The target was an HTH araC/xylS-type domain-containing protein from an unclassified Mycobacterium.

Target sequence: MAAALAYTKEHLDSVTSEEVSRAVAVSERTLRRLFAETIGISWRTYLLHARMLRAMALLAGPEQSVQATATAVGFENLSSFTRCFSQFCGQTPSAYRARAREEL

Starting minibinder, 90 residues: DEEFDYESDRYDFLIDLGELAKKGDEKRLTFQLKSMTPSNRKTFKEILEYYENKLNKLLKKSKSKEKIKKNKEKLKIIRKLLKVIDKIDS

Predicted complex (target, then binder):
Amino acid sequence: MAAALAYTKEHLDSVTSEEVSRAVAVSERTLRRLFAETIGISWRTYLLHARMLRAMALLAGPEQSVQATATAVGFENLSSFTRCFSQFCGQTPSAYRARAREEL
Amino acid sequence: DEEFDYESDRYDFLIDLGELAKKGDEKRLTFQLKSMTPSNRKTFKEILEYYENKLNKLLKKSKSKEKIKKNKEKLKIIRKLLKVIDKIDS
């Protein structure tokens, strides 16, 4: 379990469940079971949260456009990133960044 | 027993907020945690509780003074994050 989390975090921009399963020498079915039993969420949900938290940190910082942030966290297109981020935070990446720059 | 290593913070974004906690930047920390939906903040809390439990187990087994010190520092950061989340949700 810990090795699966570490691998996912190190390859955040590109990782698949197949890659994680191979890296820790378990089947994808076993990986799914371990996530559900250990922390109560799927690996895909863990990955999404990991990507969104990184995006929040980047957008609150001084040097990242929304487009560059989407790429850095493994999204191939901006509309998919915007949709996922909005579901995660309840606001668009641009609105979040504007709030961060105003309030921080 | 699996070897557990929290030392790779560069790309570990479950602990990205940990740098804010370590620096004492509570304003940015609260801003980011509060910006999450309640559901996603609960999910993040569950992940942090998993790490807390794992670190407690490692501290009971560890014989290395260096690893004990590092894991105690990580545990302090995780507990800080949990405290801020509890404050937001109270």

All structures and effects on binding were computed rather than measured, with each outcome reflecting how favorable a predicted interface looked.

Making T43S and Y51I in the binder's third helix left predicted binding about where it was. Thr43 had rested against target Ile41 and His49, while Tyr51 had packed against target Leu5 and hydrogen-bonded to Lys9 and Tyr46. Neither smaller replacement held a steady contact. The binder shifted, however, bringing its Ile15 onto target Lys9 and its Leu17 onto target Leu53, which may have offset the losses. The starting design remained the current lead.

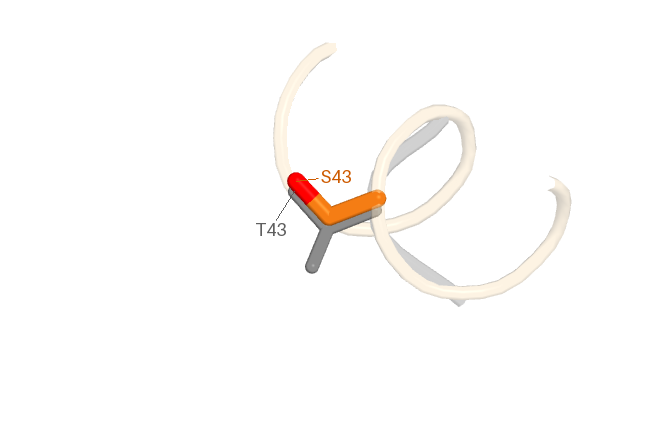
T43S, with the old binder overlaid on the new pose, the old side chain gray and the new one orange; target residues, blue in close-ups, are too distant to appear here. The close-ups each come from a single predicted structure, whose polar contacts are dashed; the discussion ignores those that don't recur across predictions.

The mutant with S35D and F44Y was predicted to bind more loosely than the current lead and was dropped. At the end of the binder's second helix, Asp35 kept the serine's contact with target Tyr96 and added a salt bridge to Arg99. In the third helix, Tyr44 lay against target Leu53 as the phenylalanine had. Elsewhere, binder Phe13 came off target Ala50 and Leu53, and binder Met36 off target Met56. That lost hydrophobic packing may have outweighed the new charge pair, though neither mutation could be blamed individually.

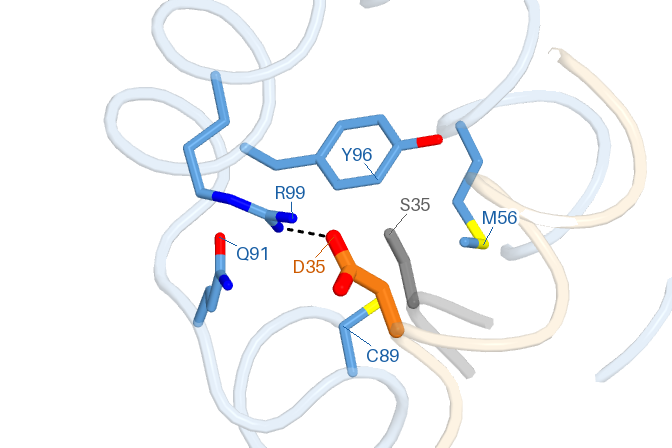
S35D, shown with target Met56, Cys89, Gln91, Tyr96 and Arg99.

Relative to the current lead, L17H in the binder's first helix strengthened the modelled association. Leu17 had only grazed target Leu53, whereas the histidine packed against it, perhaps because a flat ring fitted that spot better than a branched side chain. Binder Gln32 also settled onto target Ala60, while contacts with Met1 and Ala2 at the target's N-terminus fell away. L17H was carried forward.

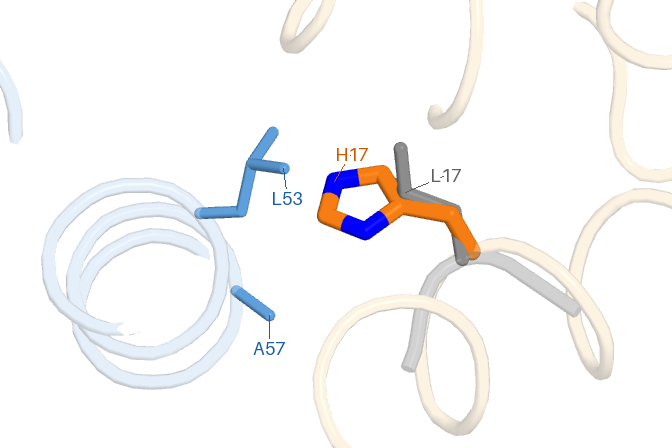
L17H beside target Leu53 and Ala57.

After F13H and R28K, the predicted interface was plausibly as stable as before. In the binder's first helix, Phe13 had covered target Tyr46, Ala50 and Leu53, and His13 exchanged that packing for a backbone hydrogen bond with target Lys9. In the second helix, Lys28 stayed against target Leu104 but lacked the arginine's hydrogen bond to the backbone of target Ala60. New packing of binder Tyr11 on target Glu10, and of binder Tyr50 on target Met1, may have compensated. The current lead did not change.

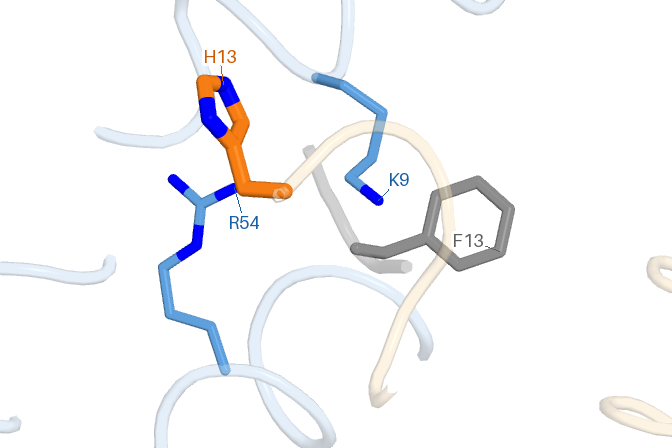
F13H with target Lys9 and Arg54, the old binder superimposed on the new pose.

The mutant combining F13K and Y50H was expected to show far weaker binding than the current lead. Binder Lys13 gave up the phenylalanine's packing for a backbone hydrogen bond with target Lys9. In the third helix, His50 still reached target Ile39 but not Thr38, which the longer tyrosine had also touched. The previous mutant had tolerated a similar loss at position 13, so the damage might have come from the lysine's charge, the smaller ring at position 50, or both. Neither mutation was kept.

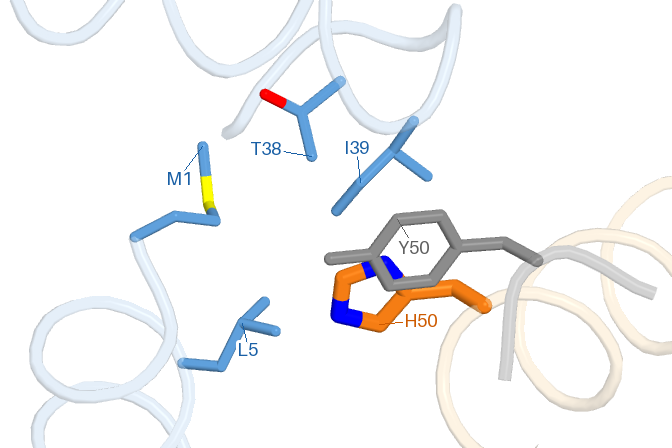
Y50H with target Met1, Leu5, Thr38 and Ile39.

With F13H and I15E, both in the binder's first helix, computed affinity rose above that of the current lead. This time His13 stayed against target Tyr46 and Ala50, though it did not reach Leu53. Neither isoleucine nor glutamate at position 15 made a steady contact. Binder Asp12 gained a backbone hydrogen bond with target Lys9, and binder Ser35 a hydrogen bond to target Arg99. A more polar, more acidic helix might have suited the surroundings of target Lys9, but the credit could not be divided between the mutations. Both were carried forward.

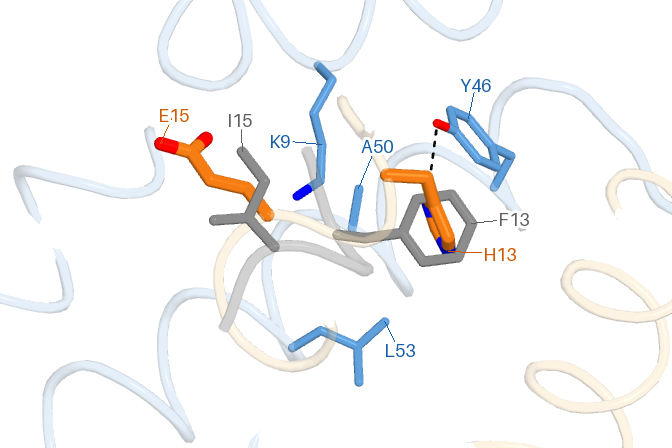
F13H and I15E with target Lys9, Tyr46, Ala50 and Leu53.

When Q32Y was made in the binder's second helix, predicted binding went down. Gln32 had lain across target Met56 and Ala60, and the tyrosine held only Ala60. The flexible glutamine probably followed this face of the target helix more closely than a bulky, rigid ring could. The glutamine stayed.

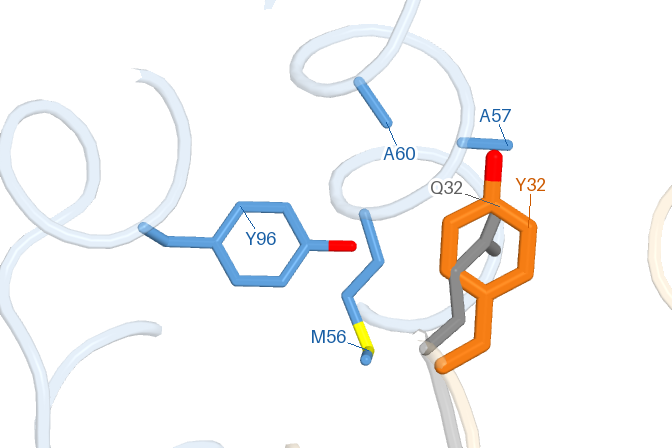
Q32Y with target Met56, Ala57, Ala60 and Tyr96.

The Y6W mutant came out on par with the current lead in predicted binding. Position 6 lay in the binder's N-terminal loop, where neither aromatic side chain engaged the target consistently, so the larger ring apparently had little to offer. The hydrogen bond from binder Ser35 to target Arg99 disappeared at no evident cost. The mutation was not retained.

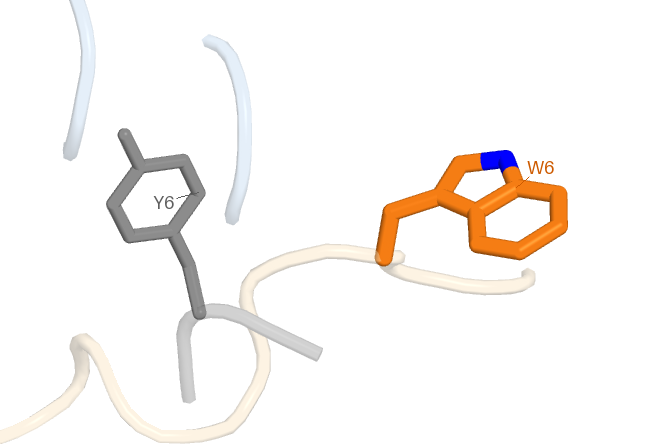
Y6W, with the old binder overlaid on the new pose and no target residue near enough to draw.

Compared with the current lead, D12S together with Q32Y weakened the modelled association. At the start of the binder's first helix, Asp12 had made a backbone hydrogen bond with target Lys9, which Ser12 merely brushed. A salt bridge between binder Arg10 and target Glu10 also went. Binder Tyr32 again kept target Ala60 and lost Met56, and since that mutation had been unfavorable alone, it could have accounted for the result. The pair was discarded.

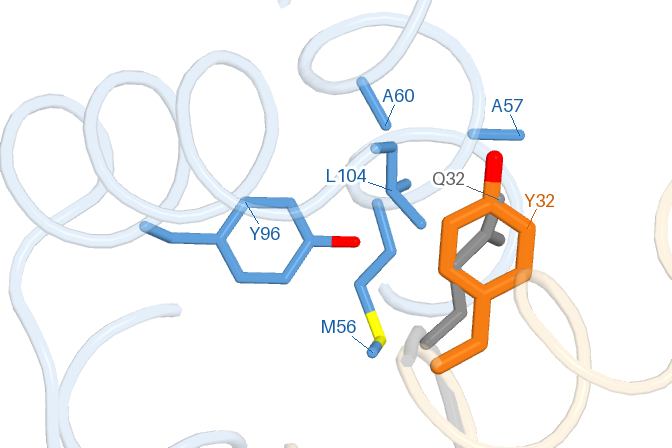
Q32Y among target Met56, Ala57, Ala60, Tyr96 and Leu104.

After D12S alone, the predicted interface was plausibly more stable. Binder Ser12 now packed against target Lys9, and binder Asp9 took up a backbone hydrogen bond with that lysine. Next to the serine, His13 gained hydrogen bonds to the backbone of target Tyr46 and Ala50. These gains seemed to outweigh the loss of the salt bridge to target Glu10 and of some third-helix packing on target Ile41 and Leu5. With binder Gln32 in place, the small, neutral serine may have let the first helix seat more closely, which also pointed to Q32Y as the liability in the previous pair. D12S joined the current lead.

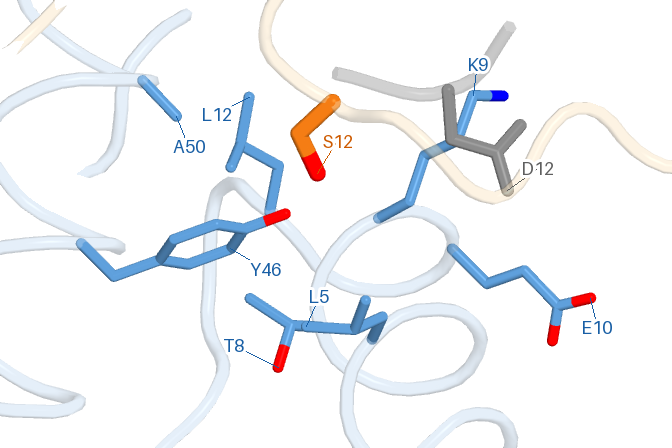
D12S with nearby target residues, including Leu5, Lys9, Glu10, Tyr46 and Ala50.

The N40S mutant was expected to bind about as well as the current lead. Near the start of the binder's third helix, serine preserved the asparagine's backbone hydrogen bond with target His49 and its packing against Phe88. Binder Ser40 and Thr37 also gained hydrogen bonds to the backbone of target Phe88, without clear benefit. Either small polar residue appeared to serve, and Asn40 was left in place.

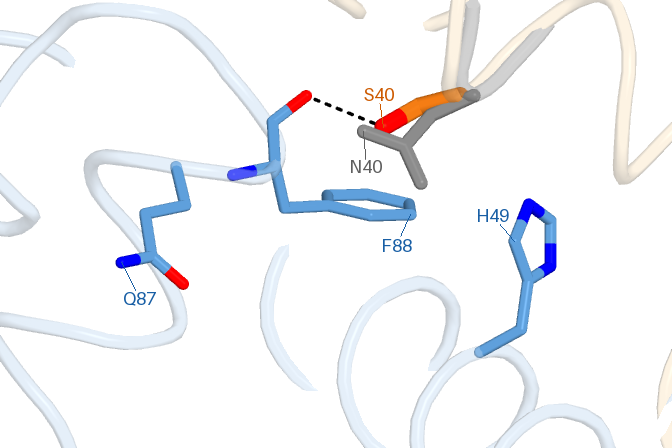
N40S with target His49, Gln87 and Phe88.

With Y11G, computed affinity sank below that of the current lead. Tyr11, in the loop just before the binder's first helix, had leaned on target Leu5, while glycine made only glancing contact with target Lys9 and Leu12. Binder Asp9 and His13 lost their hydrogen bonds with target Lys9 and Tyr46, respectively, and binder Arg10 left target Ala6. The third helix regained packing on target Leu5 and Ile41, but apparently too little to make up for a missing ring and a presumably floppier loop. Tyr11 was kept.

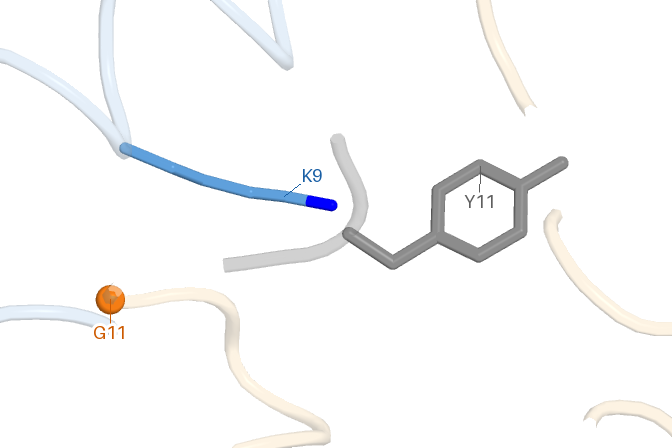
Y11G near target Lys9, the old binder superimposed on the new pose.

Putting F31L into the binder's second helix sent predicted binding sharply down. Phe31 had nestled among Tyr96, Arg99, Ala100, Glu103 and Leu104 at the target's C-terminal end. Leucine reached only Ala100 and Glu103, and binder Lys27 lost its packing against target Leu104. Hydrophobicity alone seemed insufficient at a site that the broad phenyl ring had spanned. The mutation was rejected.

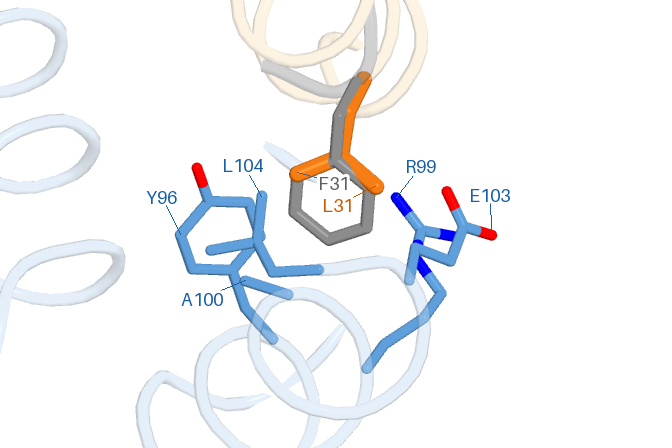
F31L with target Tyr96, Arg99, Ala100, Glu103 and Leu104.

The mutant carrying S8M and F31Y was predicted to bind far more loosely than the current lead. Position 8, in the binder's N-terminal loop, had no lasting target contact before or after. Binder Tyr31 kept most of the phenylalanine's packing and hydrogen-bonded to the backbone of target Tyr96, but lost Leu104. Farther away, binder His13 lost its hydrogen bond to target Tyr46 and its packing on His49, and the loop's contacts rearranged. Accommodating the hydroxyl may have nudged the binder out of register, although a contribution from S8M could not be excluded. Neither mutation went forward.

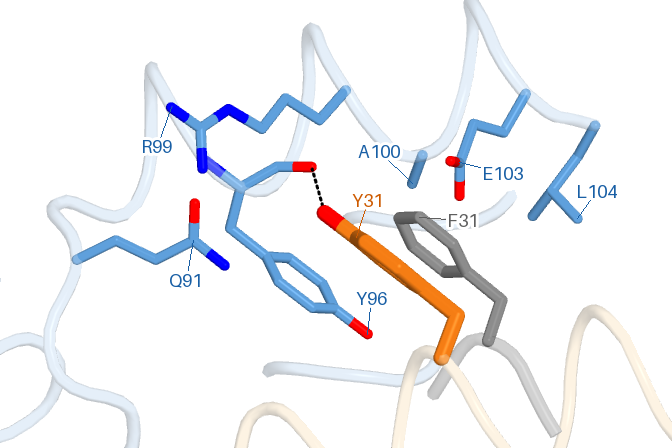
F31Y with target Gln91, Tyr96, Arg99, Ala100, Glu103 and Leu104.

Relative to the current lead, H13F with Y51A greatly weakened the modelled association. Binder His13 had packed against target Tyr46, His49, Ala50 and Leu53 while hydrogen-bonding to that helix's backbone. The restored phenylalanine, whose ring cannot make such bonds, only skimmed Leu53. Binder Ala51 lost the tyrosine's hydrogen bond to target Tyr46, and binder Ile47 came off that residue too. New hydrogen bonds from binder Tyr50 to the backbone of target Glu37, Thr38 and Ile39 did not rescue the mutant. Releasing target Tyr46 from both sides was a likely cause, though the mutations were not separated, and both were dropped.

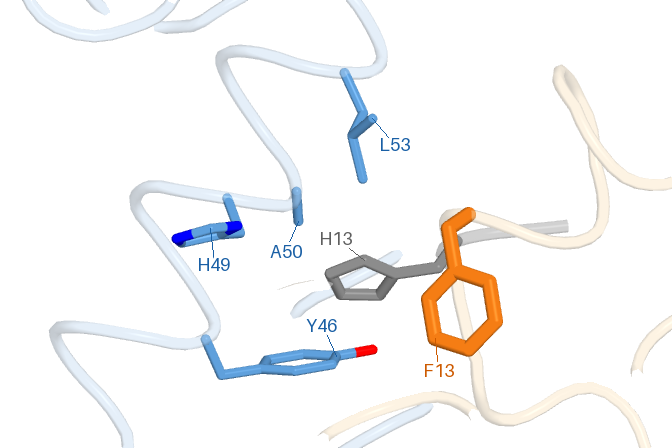
H13F with target Tyr46, His49, Ala50 and Leu53.

After F31H, the interface was predicted to be far less stable. The binder could not be placed reliably on the target, so there were no trustworthy new contacts to interpret. The smaller, polar imidazole was presumably a poor substitute for the phenyl ring that had stretched from target Tyr96 to Leu104. The current lead stood.

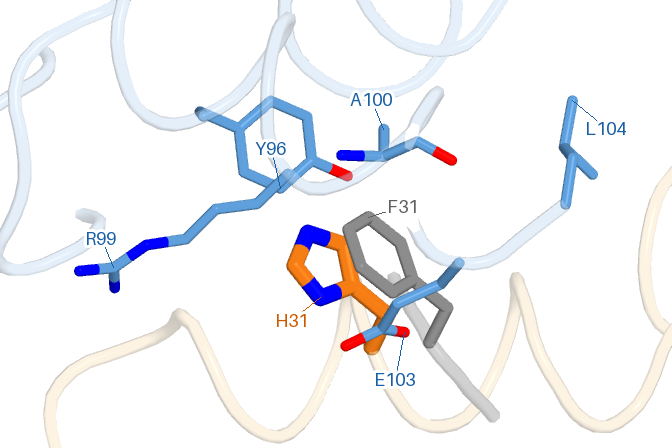
F31H with target Tyr96, Arg99, Ala100, Glu103 and Leu104.

The best design overall carried D12S, F13H, I15E and L17H, all in the binder's first helix. It was predicted to bind far better than the starting design, and its interface was modelled with confidence.

Final sequence: DEEFDYESDRYSHLEDHGELAKKGDEKRLTFQLKSMTPSNRKTFKEILEYYENKLNKLLKKSKSKEKIKKNKEKLKIIRKLLKVIDKIDS

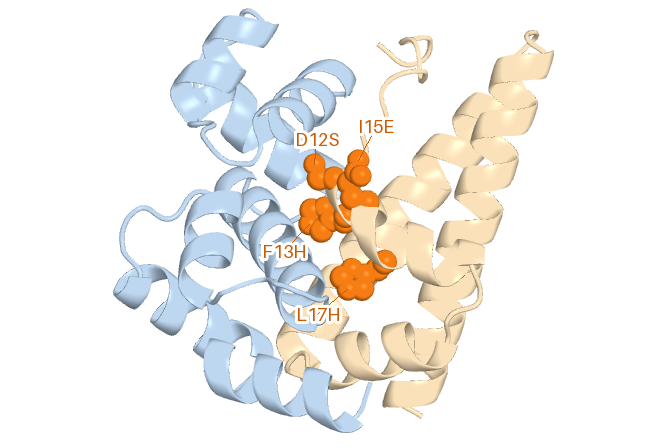
The whole final complex, with the target pale blue, the binder pale orange and the side chains that differ from the start as orange spheres.

Taken together, the predictions most clearly favored phenylalanine at binder position 31, set against target Tyr96, Arg99, Ala100, Glu103 and Leu104. Every mutant with leucine, histidine or tyrosine there fared far worse, although tyrosine was tried only alongside another mutation. At binder position 32, a flexible glutamine near target Ala60 was preferred to a bulky tyrosine.

Along the binder's first helix, they favored a small, neutral residue at 12 against target Lys9 and a histidine at 17 against target Leu53. Histidine at 13 and glutamate at 15 were favored as a pair. In the final model, the former combined packing with hydrogen bonds to the backbone of target Tyr46 and Ala50, and the latter, initially without a steady contact, formed a salt bridge with target Lys9. Binder Asp16 paired with target Arg54, and binder Met36 lay against target Leu53, Met56 and Phe88, though neither position was varied.

The predictions also supported keeping binder Tyr11 on target Leu5 and avoiding glycine there. Shrinking binder Tyr50 or Tyr51, which met target Thr38 and Ile39 or Tyr46, respectively, looked risky when position 13 changed as well. Binder position 40 accepted either asparagine or serine, and a larger ring at position 6 brought nothing. Above all, an added salt bridge or hydrogen bond did not reliably improve predicted binding when close packing was lost along with it.